Biochemist: The target is a putative licABCH operon regulator from Catenibacterium: MVIELEEKFKLRKAEIFATIKKYVTEANMDISDTVIDNLSIHLALSITRELSGSYIEMSSSQIEQLKQANTYQISQLIIYDLSKKYDVKISEDDICYCAMYLSNMTLLDLDFFSECDIIDQETESITLEAVQEINNRLGLNLKKNDDFYQGLSMHFYPAIQRLKNDEQLHDNVLTDKIKTENETEYKCAMILNDVVKEHYHKSFNEDELAYIALHFGTALR

The starting binder is: SFRRKERNLFKMVGRSSDDPEMMLMVGAIADFVFQKYPDDVEEGEKEVVELVEEYKRRYPNISDEKLEEVVEHAFAAFYELIYIYKNS

Structure prediction before any mutation:
């Protein structure tokens, strides 16, 4: 059943790719297959969920900017065709999302309201302390820069809130695999756990540590 | 940068469902598989299937609609990580 659902998703993605490619080619636009493929992933996911409510809302300013894009007109054709093929309602937001992806724009390029994640000073302090302990104990050289620490703290903040509220996650399907296949990353998580224990007199369970280990895997790469 | 784009991906995944715990697990599956097979998409796809089957075994009462949501988001997240990686 899972394999059948994968095949269904891949087929929908391929159909959407073909539709986008057709309109891009007919318009003689220089848009790479990798950009079209990326858009096809997002549309395949969102078309069955009637898009505009599933993603970050666009402001009136962002909508007006995207309506000026040279990809807007072709996006109207694409989204209209897909709405007929899949019998879904569409909105101006759907057209604007399509135009954004075809222009290879980021939400930052559109004066998007990038919400800073809520990160308190306590979480940042714990993150810094943990990285210092990791480097000392494991002989690593995890680099200090603001983007690195903010990235780790963003992932740790929700886990720390769950710990403080006794609402730790359970049933992580990856835990045993991570402990054996990502041993260094799991050791990093255990060192963070020592720092957390000193601050809160509570410890993460293994399922939480496994989620945390993945974020160290990203940091180590 | 790749790290910024990856962070934004997980923020979007976390916002796209009424079930944030499910979406965290889905993102983790995709990230775990991506870290293991960044250059072998076909092998990565097989492992995403296997891990979603394990998720299904742990939630035997999962609705067909919810299971389809899990599959779609796991593969979408996996493919997006591949895209970011190849374009960074």
């Amino acid at each position: 059943m899972v394999i059948e659902l994968e095949e269904k998703f891949k087929l929908r993605k391929a159909e959407i790719f073909a539709t986008i490619k057709k309109y891009v080619t007919e318009a003689n636009m220089d848009i790479s297959d990798t950009v079209i493929d990326n858009l096809s992933i997002h549309l395949a996911l969102s078309i069955t969920r009637e898009l505009s409510g599933s993603y970050i809302e666009m402001s009136s300013s962002q909508i007006e900017q995207l309506k000026q894009a040279n990809t807007y007109q072709i996006s109207q054709l694409i989204i209209y065709d897909l709405s007929k093929k899949y019998d879904v309602k569409i909105s101006e937001d759907d057209i604007c999302y399509c135009a954004m992806y075809l222009s290879n724009m980021t939400l930052l390029d559109l004066d998007f309201f990038s919400e800073c994640d809520i990160i308190d000073q306590e979480t940042e302090s714990i993150t810094l302390e943990a990285v210092q302990e990791i480097n000392n104990r494991l002989g690593l050289n995890l680099k200090k820069n603001d983007d690195f620490y903010q990235g780790l703290s963003m992932h740790f903040y929700p886990a720390i809130q769950r710990l403080k509220n006794d609402e730790q996650l359970h049933d992580n399907v990856l835990t045993d695999k991570i402990k054996t296949e990502n041993e260094t990353e799991y050791k990093c998580a255990m060192i963070l756990n020592d720092v957390v224990k000193e601050h809160y007199h509570k410890s993460f369970n293994e399922d939480e540590l496994a989620y945390i280990a993945l974020h160290f895997g990203t940091a180590l790469r | 940068s790749f790290r910024r784009k990856e962070r934004n991906l997980f923020k979007m995944v976390g916002r796209s469902s009424d079930d944030p715990e499910m979406m965290l697990m889905v993102g983790a599956i995709a990230d775990f598989v991506f870290q293991k097979y960044p250059d072998d998409v076909e092998e990565g796809e097989k492992e995403v299937v296997e891990l979603v089957e394990e998720y299904k075994r742990r939630y035997p009462n999962i609705s067909d609609e919810k299971l389809e949501e899990v599959v779609e988001h796991a593969f979408a997240a996996f493919y997006e990580l591949i895209y970011i990686y190849k374009n960074s």

Structural biologist: The structures and binding effects here are all computed predictions, presumably reasonable but not measured.

Biochemist: Should I expect p.Met25Gln in the binder to boost binding?

Structural biologist: No, expect little change. In helix 2, Met25 rests against target Asn172, Val173, Leu174 and Tyr211. Glutamine keeps the Tyr211 contact and hydrogen-bonds to the target backbone at Asp171 and Val173, which may offset the lost nonpolar packing.

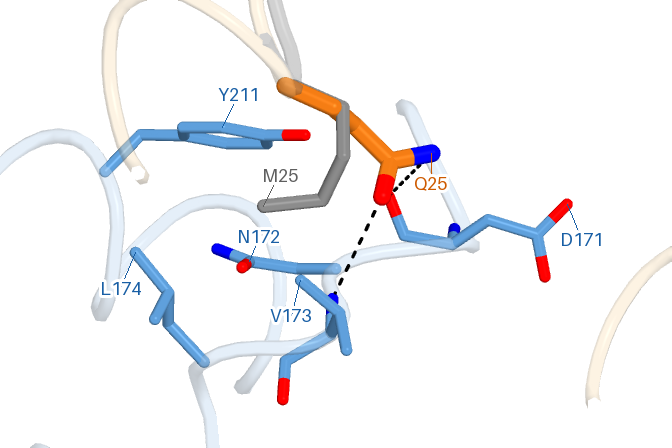
The p.Met25Gln site, with the old side chain gray, the new one orange, and target Asp171, Asn172, Val173, Leu174 and Tyr211 blue. Each close-up shows one of several predicted models, with close polar atoms joined by dashes; the text goes by what most predictions agree on, which may be fewer bonds.

Biochemist: Tell me whether p.Glu54His binds better or worse than the parent sequence.

Structural biologist: Neither; predicted binding is about equal. Both side chains lean on target Val173 from helix 3, a contact that apparently needs no negative charge.

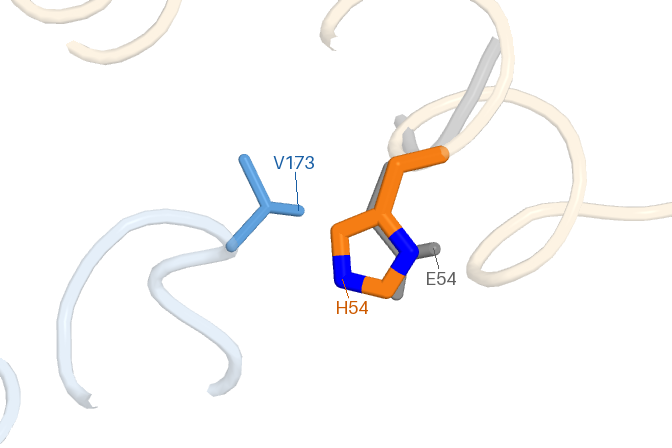
The p.Glu54His site with target Val173.

Biochemist: Would p.Glu21Ala disrupt binding?

Structural biologist: No, modelled binding looks undisturbed. Glu21 in helix 2 lies against target Leu169, which alanine hardly reaches, so that contact seems dispensable.

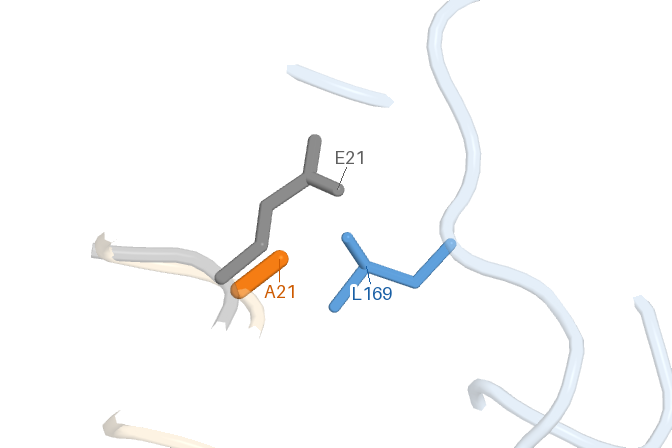
The p.Glu21Ala site with target Leu169.

Biochemist: Suppose someone swaps in p.Leu67Ile. Is that an upgrade?

Structural biologist: No, the prediction is more of a wash. Leu67 in helix 4 packs against target Leu5. Isoleucine only grazes it, but keeps the position hydrophobic, which may be enough.

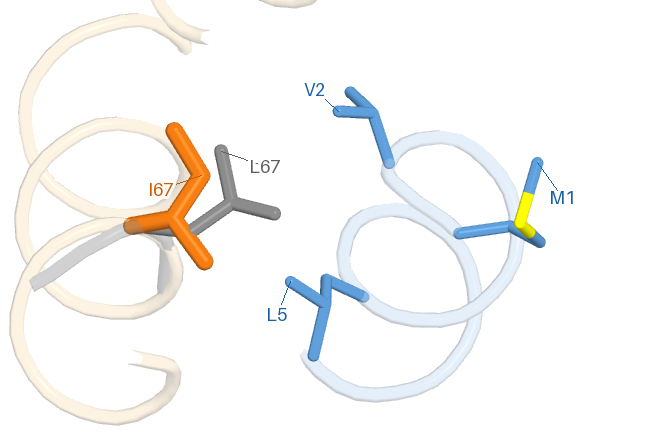
The p.Leu67Ile site with target Met1, Val2 and Leu5.

Biochemist: Should I expect a boost from p.Arg3Glu?

Structural biologist: No, expect about the same binding. Arg3 in helix 1 hydrogen-bonds to the backbone of target Thr218, whereas glutamate just brushes Thr218 and Ala219. Neither that bond nor the positive charge appears essential.

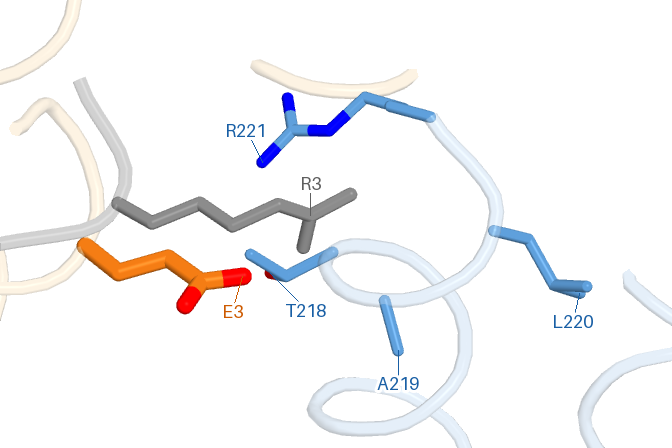
The p.Arg3Glu site with target Thr218, Ala219, Leu220 and Arg221.

Biochemist: Does p.Glu72Asp leave binding better or worse?

Structural biologist: Better, by prediction. Glu72 in helix 4 touches target Phe9 and forms a salt bridge with target Arg12. Aspartate keeps both and adds packing and a salt bridge with target Arg49. The shorter side chain probably places its charge where both arginines can share it, though contacts also shift elsewhere. This variant becomes the parent sequence.

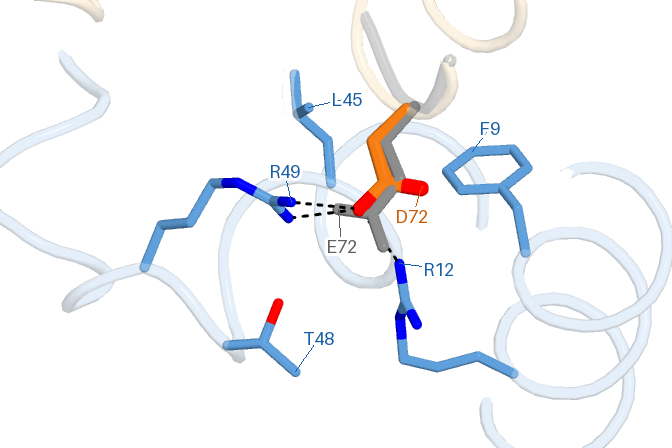
The p.Glu72Asp site with target Phe9, Arg12 and Arg49.

Biochemist: Would p.Glu54Asp disrupt binding?

Structural biologist: No, predicted binding holds. The shorter acid withdraws from target Val173, only skimming it and Lys177, so close packing from this position seems optional.

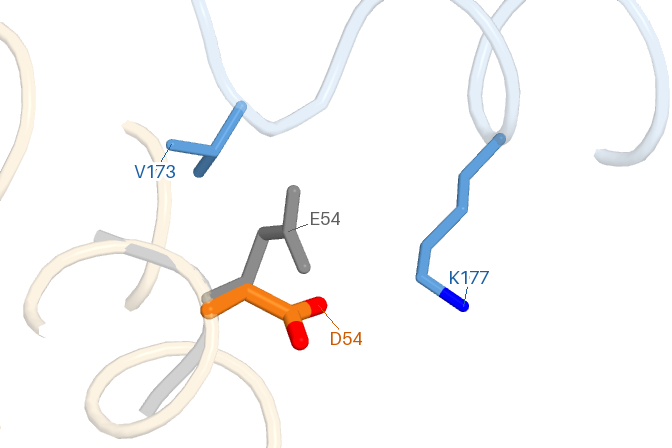
The p.Glu54Asp site with target Val173 and Lys177.

Biochemist: Suppose p.Arg15Lys goes in. Would that be an upgrade?

Structural biologist: No, it is predicted to be a wash. Arg15 in helix 1 contacts target Tyr55 and Ile56 and hydrogen-bonds to the Tyr55 backbone. Lysine instead forms a salt bridge with target Glu115, plausibly an even trade.

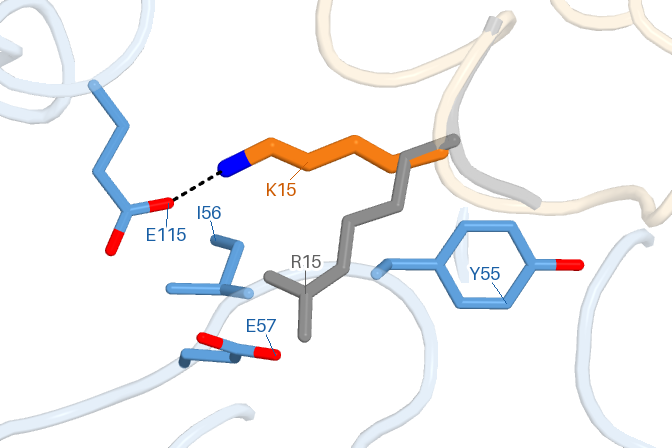
The p.Arg15Lys site with target Tyr55, Ile56 and Glu115.

Biochemist: Should I expect p.Glu69Trp to strengthen binding?

Structural biologist: No, expect no real change. Glu69 in helix 4 makes only glancing contact with target Arg49, and so does tryptophan. The large ring apparently finds little to grip.

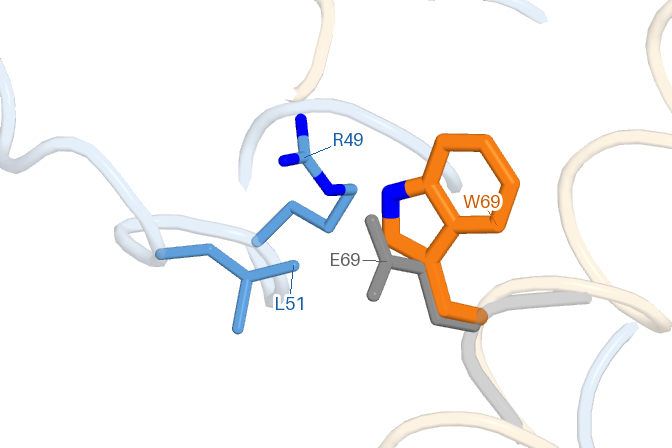
The p.Glu69Trp site with target Arg49 and Leu51.

Biochemist: Tell me whether p.Leu67His is better or worse than the parent sequence.

Structural biologist: Worse, in the prediction. Leucine sits against target Val2 and Leu5, which histidine scarcely reaches. Isoleucine also loosens contact here without penalty, so the likelier cause is histidine's polarity beside this hydrophobic patch.

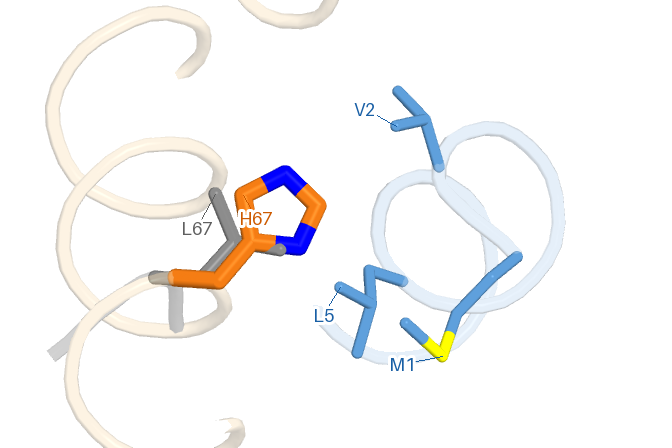
The p.Leu67His site with target Met1, Val2 and Leu5.

Biochemist: Would p.Phe75Ile disrupt binding?

Structural biologist: Yes, predicted binding is severely disrupted. Both residues pack against target Glu6 and Phe9 from helix 4, so those contacts alone don't explain it. Perhaps a branched side chain cannot reproduce the fit of a flat aromatic ring against Phe9.

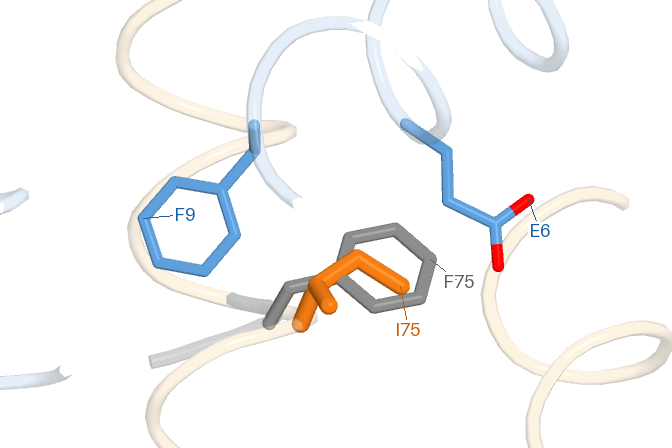
The p.Phe75Ile site with target Glu6 and Phe9.

Biochemist: If someone swaps in p.Asn8His, is that an upgrade?

Structural biologist: No, computed binding stays about level. Asn8 in helix 1 touches target Leu110, while histidine meets target Leu108 and Ser114, apparently a comparable arrangement.

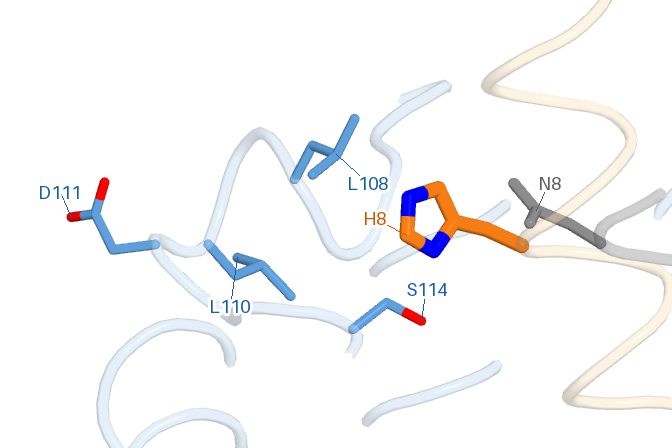
The p.Asn8His site with target Leu108, Leu110 and Ser114.

Biochemist: Should I expect p.Glu80Gln to boost binding?

Structural biologist: Yes, a boost is predicted. Glu80 in helix 4 touches and hydrogen-bonds to target His42; neutral glutamine lies against target Ile41 instead. Meanwhile, binder Lys5 gains packing with target Leu108 and a salt bridge to Asp109, and binder Asn8 hydrogen-bonds to the Leu108 backbone. The benefit may come from removing a charge near nonpolar surface, or from these helix 1 contacts. The substitution joins p.Glu72Asp in the parent sequence.

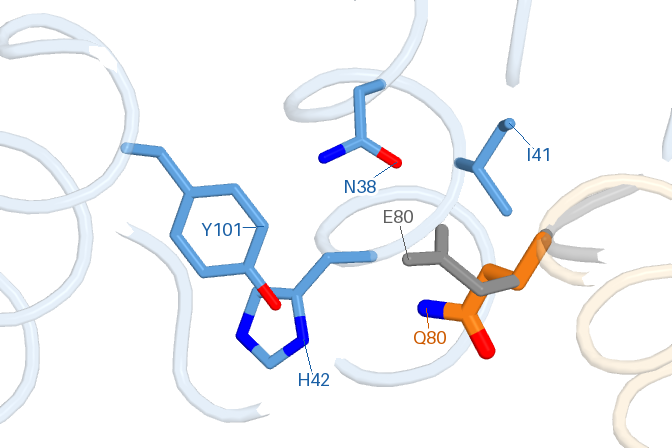
The p.Glu80Gln site with target Asn38, Ile41, His42 and Tyr101.

Biochemist: Is binding better or worse with p.Glu54Gln?

Structural biologist: Neither; it is modelled as about equal. Glutamate rests on target Val173, while glutamine only brushes Val173 and Lys177. As with histidine and aspartate, this suggests a tolerant position.

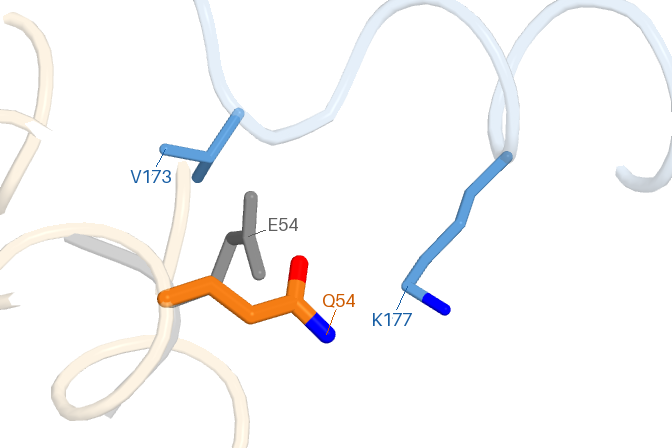
The p.Glu54Gln site with target Val173 and Lys177.

Biochemist: Would p.Gly14Met disrupt binding?

Structural biologist: No, it enhances predicted binding. Neither residue makes lasting contact with the target, so the effect looks indirect. Methionine favors a helix more than glycine does and may steady helix 1, where Arg7 gains contact with target Gln150 and Arg15 a hydrogen bond to the backbone of target Tyr55. The parent sequence takes this substitution too.

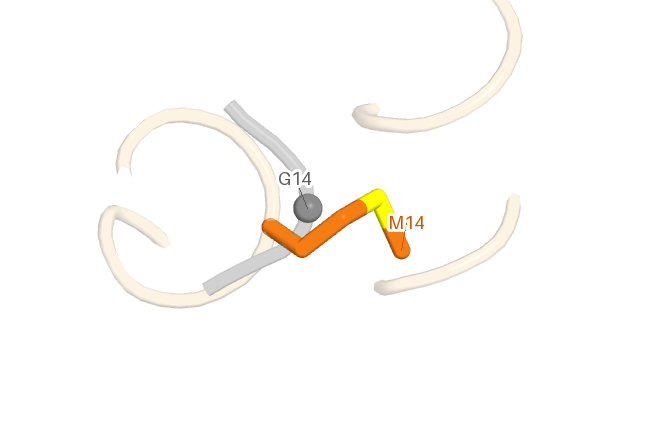
The p.Gly14Met site, with no target residue near enough to draw.

Biochemist: Suppose someone introduces p.Val71Lys. Would that be an upgrade?

Structural biologist: No, a large downgrade is predicted. Val71 in helix 4 packs against target Leu5. Lysine finds no stable partner on the target, and the binder shifts position, with its Asn8 and Leu9 losing contacts to target Leu108. A long, charged side chain probably cannot fit this hydrophobic spot.

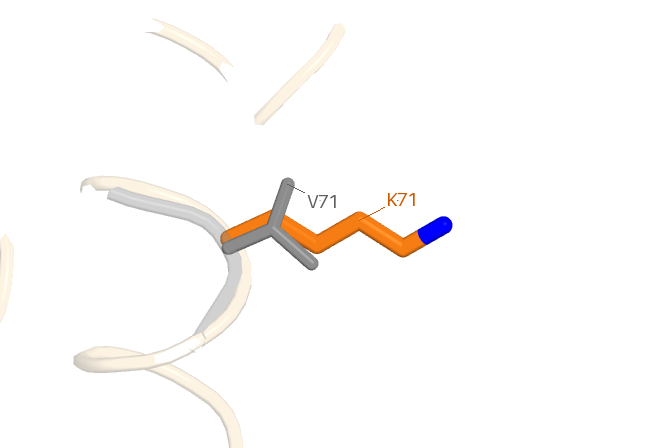
The p.Val71Lys site, with the old binder overlaid on the new pose and no target residue near enough to draw.

Biochemist: Which design comes out best overall?

Structural biologist: The one carrying p.Glu72Asp, p.Glu80Gln and p.Gly14Met. It is predicted to bind far better than the start, with a confidently modelled interface: SFRRKERNLFKMVMRSSDDPEMMLMVGAIADFVFQKYPDDVEEGEKEVVELVEEYKRRYPNISDEKLEEVVDHAFAAFYQLIYIYKNS

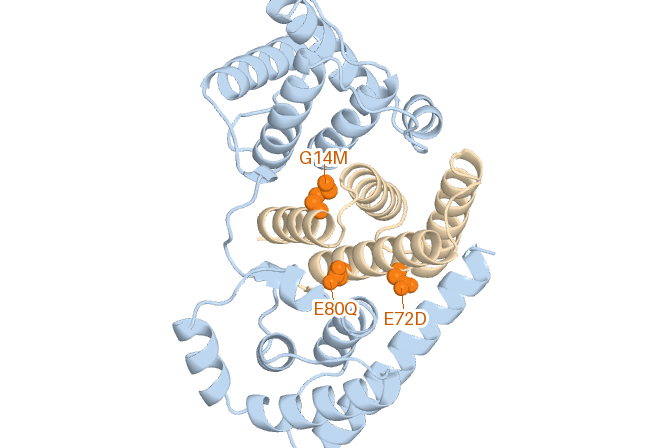
The final complex, with the target pale blue, the binder pale orange and the side chains that differ from the start as orange spheres.

Biochemist: So what does this target want from a binder?

Structural biologist: The predictions favor a hydrophobic face on binder helix 4 against target Val2, Leu5 and Phe9: leucine or isoleucine at 67, valine at 71 and an aromatic phenylalanine at 75. Alongside, they prefer a short acid at 72, shared by target Arg12 and Arg49, and a neutral amide at 80 beside target Ile41. In helix 1 they favor methionine over glycine at 14, possibly for helix stability.

Binder Phe32 also nestles among target Leu174, Ile178 and Leu214, though no variant tests its importance. Binder positions 3, 8, 15, 21, 25, 54 and 69 accept the substitutions tried with no clear predicted gain or loss. What the predictions discourage is histidine at 67, lysine at 71, or trading the ring at 75 for isoleucine.